Side-chain replacements in a nanobody against Rap1 GTPase-GDP dissociation stimulator 1

The target is this protein from Percomorphaceae, possibly a single domain of it: MENLREALEKLKLASTDSTTDSMETSLDCLLTALAQNNTEASRKMQGMGVLPLLPTLLSPQSSCTPKVANIIAEMAKNEFMRNPCVEAGLIPPLVQLLNSSDQEVLLQTGRALGNICYDSRK

The starting nanobody is: QVQLVESGGGLVQAGGSLRLSCTASGYFSSINNMAWYRQAPGKERELVAAILSNGLTIYADSVKGRFTISRDNTKNTVSLQMDSLKPEDTAVYYCNADAFDDETGDLDEFWGQGTQVTVSS

In silico complex, binder last:
Amino acid sequence: MENLREALEKLKLASTDSTTDSMETSLDCLLTALAQNNTEASRKMQGMGVLPLLPTLLSPQSSCTPKVANIIAEMAKNEFMRNPCVEAGLIPPLVQLLNSSDQEVLLQTGRALGNICYDSRK
Amino acid sequence: QVQLVESGGGLVQAGGSLRLSCTASGYFSSINNMAWYRQAPGKERELVAAILSNGLTIYADSVKGRFTISRDNTKNTVSLQMDSLKPEDTAVYYCNADAFDDETGDLDEFWGQGTQVTVSS
Repeated sequence: MENLREALEKLKLASTDSTTDSMETSLDCLLTALAQNNTEASRKMQGMGVLPLLPTLLSPQSSCTPKVANIIAEMAKNEFMRNPCVEAGLIPPLVQLLNSSDQEVLLQTGRALGNICYDSRK
Repeated sequence: QVQLVESGGGLVQAGGSLRLSCTASGYFSSINNMAWYRQAPGKERELVAAILSNGLTIYADSVKGRFTISRDNTKNTVSLQMDSLKPEDTAVYYCNADAFDDETGDLDEFWGQGTQVTVSS
């Protein structure tokens, strides 16, 4: 949990400073935290205001894009995260990424969109 | 919970074909994405093909044009048609699926036990 907080703070700094090395390390830490406790990590990411930063990180030219899309897909496994992801503006950049020729980008983008857009209301 | 059962593996000569099948059963409201992964001895598990809930299909570069993934949502079954098989396709093939929990609405990931595919030269 302390590692997650540190990674989220570094991600916020990297997004304003455009430092790629710090960003990739922070994204790996987020993926690890989601793998350990998805619900807790997702709540922390939401509470720290990370979601509004994610659309700017979904560039077709960035090597970090598959990791960012993967994180979004993992958060959206939680029903409570789906509307926040929509409200953060994640759908338009994810839809644009469906034009990618990179199979990892396509996989993670499709996962993210499918998870965000699932309607579980009966 | 959800159980994934693979079938269709076996021994085949190079240039041959196999069809893998995986059926999901258990307690779930719906199956979301389905995929096949493989792991050769001494290698990391890798994605072979995925079929997403919106119908999008994804293939590893090494299998494009030779493998075809498909699903039957009425039977909750995913299949992998493997044509023009090569010795380097030898691996244990694992079925993977995301399923929505009926009570929480959350998505959980599930794996099969794997089925061996051996391609002899």

The site lies on target helices and adjoining loops between Glu74 and Lys122, a mix of charged, polar and hydrophobic residues. Numbering is sequential along each chain, not by an antibody scheme. All structures and binding effects here are predictions; nothing has been measured. Each variant is compared with the incumbent, the best design so far, initially the starting nanobody, which has no reliable pose on the target.

1. The first variant puts arginine in place of the binder's Leu107, in CDR3, whose contacts are as yet undefined. The replacement is computed to be unfavorable. The pose remains uncertain, so no contact explains the loss.

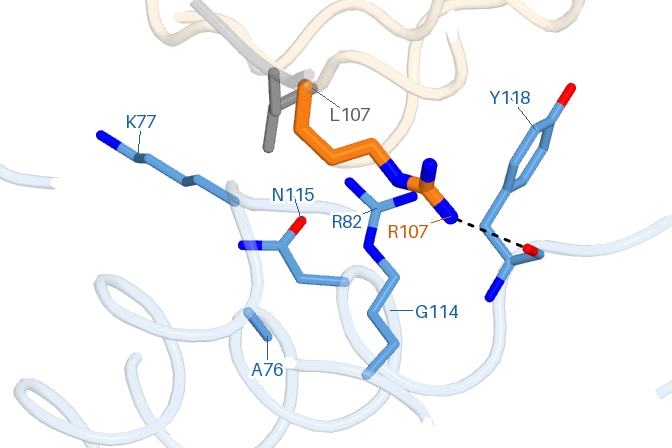
Arginine in place of Leu107 near target Lys77, Arg82 and Asn115, with the old side chain gray, the new one orange and target residues blue. In every panel, a dashed line is a polar contact in that particular model; a bond that most other predictions lack is treated as absent in the text.

2. Asparagine goes in place of Leu52 in CDR2, also without known partners. This is computed to be unfavorable. Losing hydrophobic surface may matter, but there is still no dependable pose to check.

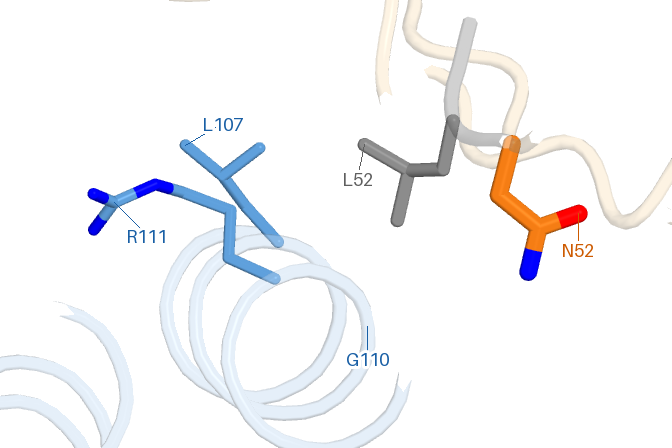
Asparagine in place of Leu52, with target Leu107, Gly110 and Arg111.

3. Back in CDR3, aspartate stands in place of the binder's Leu107. The computed effect is unfavorable, and the pose is unresolved. Neither charge helps at this position in the starting sequence.

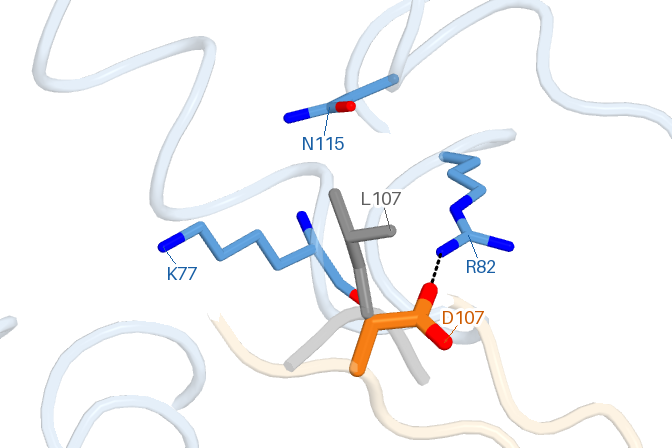
Aspartate in place of Leu107, with target Lys77, Arg82 and Asn115.

4. Leucine in place of Ile58 moves a branch point in a CDR2 residue with no assigned contacts. It is computed to be unfavorable. Side-chain shape may count, though the uncertain pose cannot show how.

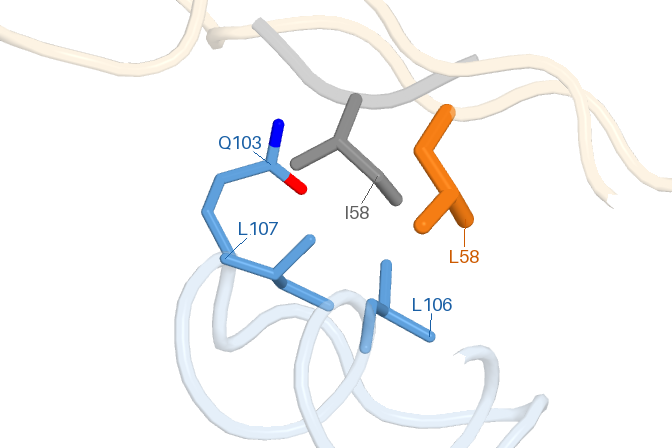
Leucine in place of Ile58, with target Gln103, Leu106 and Leu107.

5. Next comes aspartate in place of Ser30 in CDR1, likewise without defined partners. This is computed to be strongly favorable and becomes the incumbent. A credible pose emerges, with Asp30 hydrogen-bonded to target Tyr118. A carboxylate is a good acceptor for a tyrosine hydroxyl, though that bond alone may not explain so large a gain.

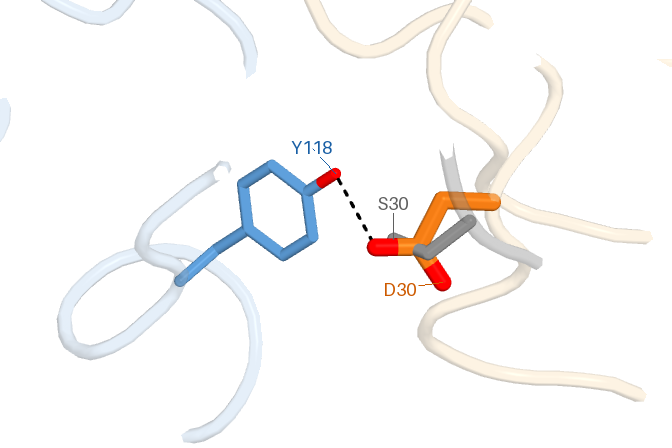
Aspartate in place of Ser30, with target Tyr118.

6. Aspartate in place of Glu109 shortens a CDR3 acid that only grazes target Lys77. The variant is computed to be unfavorable. Aspartate makes the same marginal contact, leaving the loss unexplained.

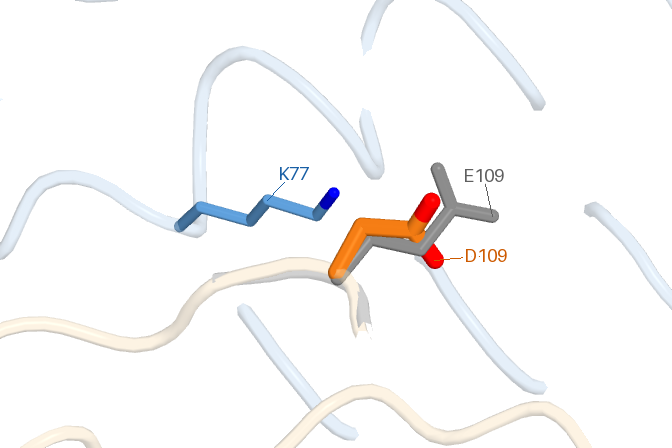
Aspartate in place of Glu109, with target Lys77.

7. Leucine goes in place of Phe100, a CDR3 residue resting against target Tyr118 and Ser120. The outcome is computed to be unfavorable. Leucine keeps those partners and the binder's Gly105 backbone gains a hydrogen bond to target Arg82, but Asn33 leaves target Arg111, while Tyr59 and Asp61 lose their bonds to target Gln103. The aromatic ring may help seat the whole binding face.

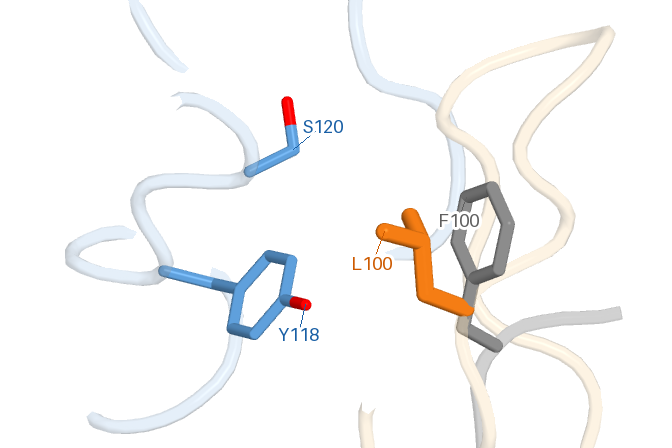
Leucine in place of Phe100, with target Tyr118 and Ser120.

8. Serine in place of Asp98 removes a CDR3 carboxylate salt-bridged to target Arg111. This is computed to be unfavorable. Serine finds no lasting partner and the nanobody docks differently, suggesting that the charge pair anchors the pose.

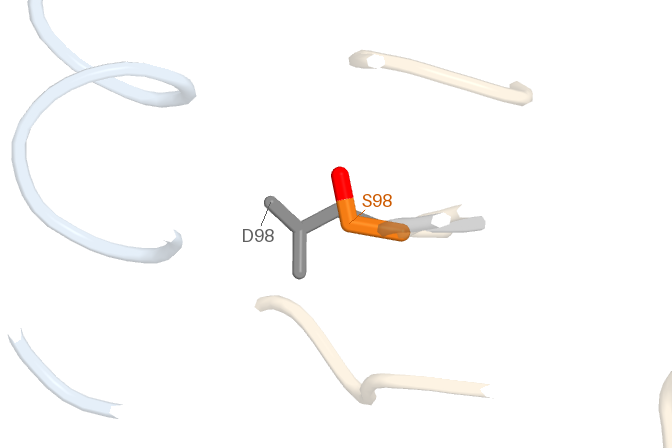
Serine in place of Asp98, with the old binder laid onto the new pose and no target residue near enough to draw.

9. Glutamine in place of Glu109 keeps the length but drops the charge of the residue brushing target Lys77. The replacement is computed to be strongly unfavorable. The pose is no longer reliable. Given the milder loss with aspartate, negative charge probably matters most here, and reach second.

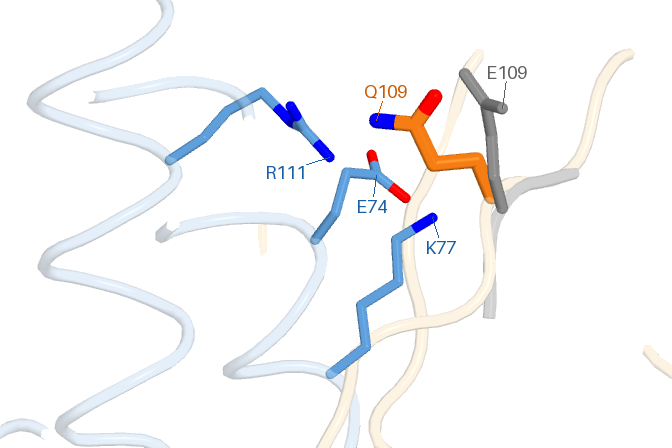
Glutamine in place of Glu109, laid onto the earlier design's pose, with target Glu74, Lys77 and Arg111.

10. Serine goes in place of the binder's Leu107, which now lies against target Lys77, Asn115 and Tyr118 and shares a backbone-to-backbone hydrogen bond with Lys77. Computed to be favorable, this variant becomes the incumbent. The backbone bond survives, and serine hydrogen-bonds to Asn115. CDR1 rearranges: Ser29 takes over from Asp30 in bonding to Tyr118, while Asn32 leaves that tyrosine, switches its hydrogen bond from the target's Gly114 backbone to that of Arg111, and packs against Gly114. A smaller residue plausibly lets both loops settle.

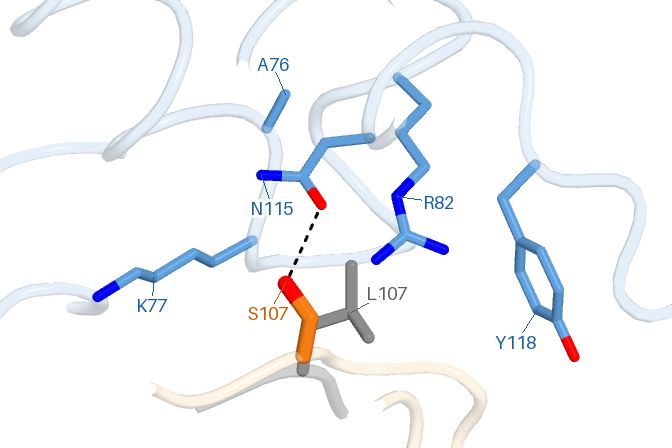
Serine in place of Leu107, with target Lys77, Asn115 and Tyr118.

11. Alanine in place of Ser107 removes the hydroxyl bonded to target Asn115. The effect is computed to be neutral, and serine stays. Alanine retains the backbone bond to target Lys77 and nestles against that residue, so small size seems more important than the hydroxyl.

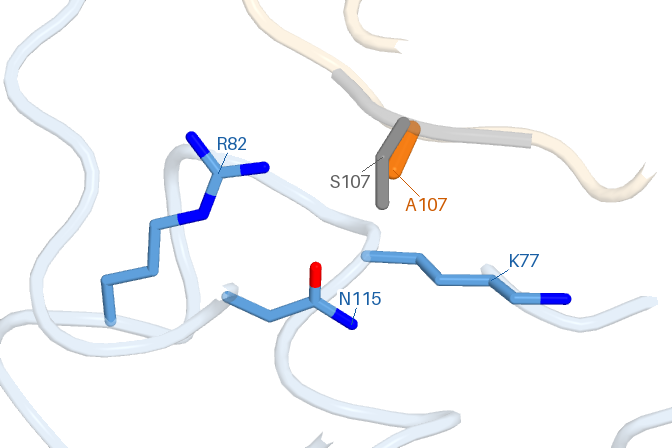
Alanine in place of Ser107, with target Lys77, Arg82 and Asn115.

12. Lysine in place of Asp106 reverses the charge of a CDR3 residue hydrogen-bonded to the target's Glu79 backbone. This is computed to be strongly unfavorable. Lysine bonds to target Thr39 instead, Gly105 trades target Arg82 for the Glu79 backbone, and Asp102 meets target Tyr118 and Ser120. In CDR1, Ser29 and Asn32 lose their bonds to Tyr118 and Arg111. A positive charge near target Lys77 and Arg82 probably displaces the loop.

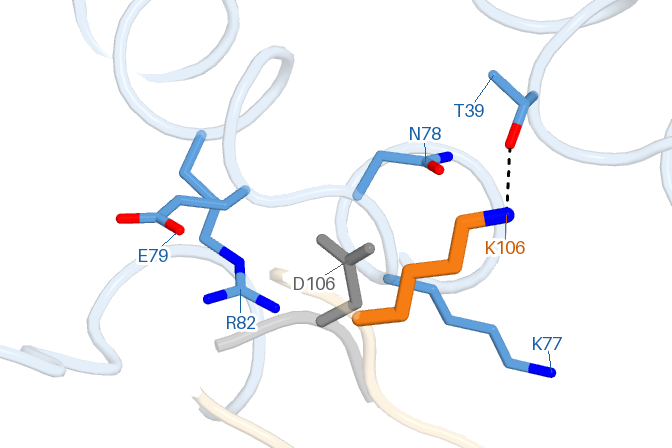
Lysine in place of Asp106, with target Thr39, Lys77, Glu79 and Arg82.

13. Glutamate in place of Asp98 lengthens the acid paired with target Arg111. The change is computed to be favorable and is carried forward. The salt bridge persists, and Glu98 also hydrogen-bonds to target Asn115. The binder's Asp108 and Glu109 form salt bridges with target Lys77, although Glu109 comes close to the like-charged target Glu74. The extra reach may let CDR3 engage both basic residues.

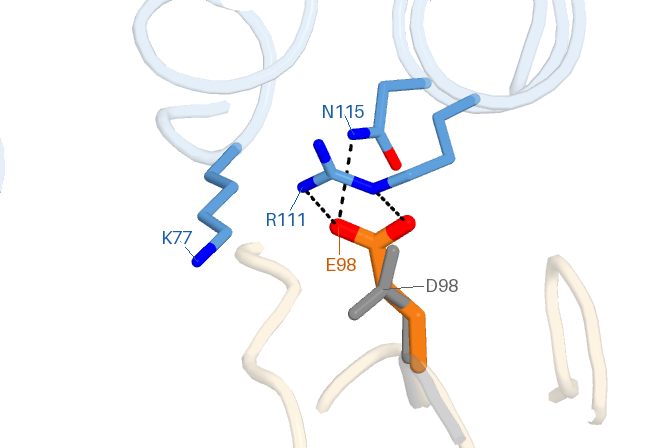
Glutamate in place of Asp98, with target Lys77, Arg111 and Asn115.

14. Asparagine goes in place of Phe100, now packed against target Arg82, Asn115 and Tyr118. The result is computed to be strongly unfavorable. Only the Tyr118 contact remains at this position. Asp30 regains its bond to that tyrosine, but Asn32 loses target Arg111, Gly114 and Asn115. As with leucine, a smaller side chain apparently cannot provide the ring's broad support.

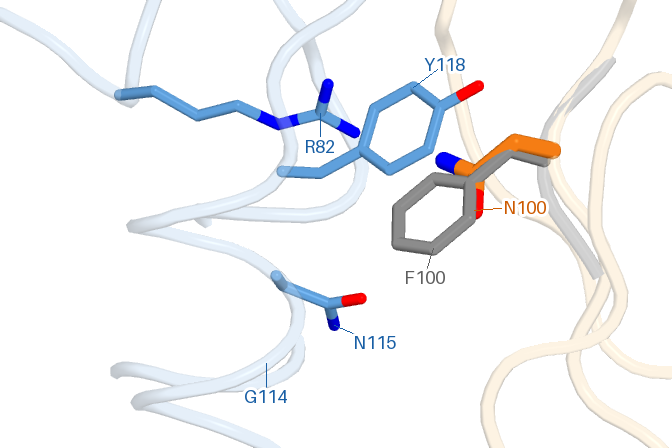
Asparagine in place of Phe100, with target Arg82, Asn115 and Tyr118.

15. Isoleucine in place of Asn32 removes a CDR1 amide that sits against target Gly114 and hydrogen-bonds to Asn115 and the Arg111 backbone. It is computed to be unfavorable. Isoleucine keeps only the Gly114 packing. Asp30 bonds to target Tyr118, but the links from Tyr59 to target Gln103 and Asp108 to target Lys77 disappear. This spot seems to need hydrogen bonding as well as fit.

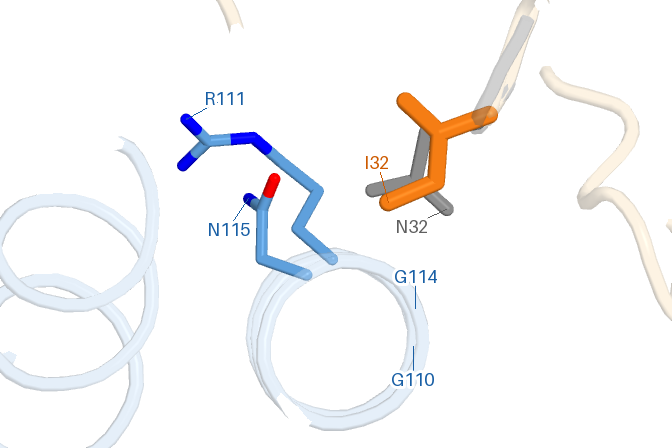
Isoleucine in place of Asn32, with target Arg111, Gly114 and Asn115.

The best design is variant 13, carrying Asp30, Glu98 and Ser107. It has a confidently modelled interface and is computed to be strongly favorable relative to the start: QVQLVESGGGLVQAGGSLRLSCTASGYFSDINNMAWYRQAPGKERELVAAILSNGLTIYADSVKGRFTISRDNTKNTVSLQMDSLKPEDTAVYYCNAEAFDDETGDSDEFWGQGTQVTVSS

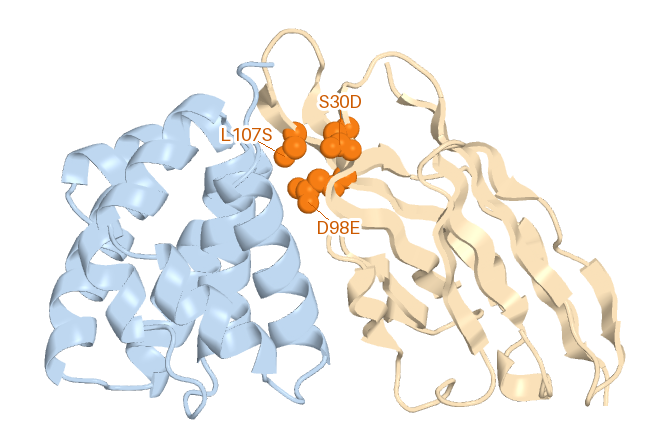
The final complex, with the target pale blue, the binder pale orange and side chains differing from the start as orange spheres.

Against this target, the predictions favor an acidic CDR3: glutamate at 98 for target Arg111 and Asn115, glutamate at 109 for Lys77 and Arg111, and aspartate at 106 for the Glu79 backbone. Asp108 also pairs with Lys77, though it is never varied. Position 100 suits phenylalanine, spanning target Arg82, Asn115 and Tyr118, while 107 suits serine or alanine, with its backbone bonded to Lys77. In CDR1 they favor asparagine at 32 for hydrogen bonding, and aspartate at 30, which finally packs against Tyr118. In CDR2, Leu52 covers target Gly110, and Ile58 meets target Gln103, Leu106 and Leu107; both are best retained, although tested only before a pose emerges. The predictions argue against neutralizing 98 or 109, shortening 109, lysine at 106, bulk at 107, losing the ring at 100, and a hydrophobic residue at 32.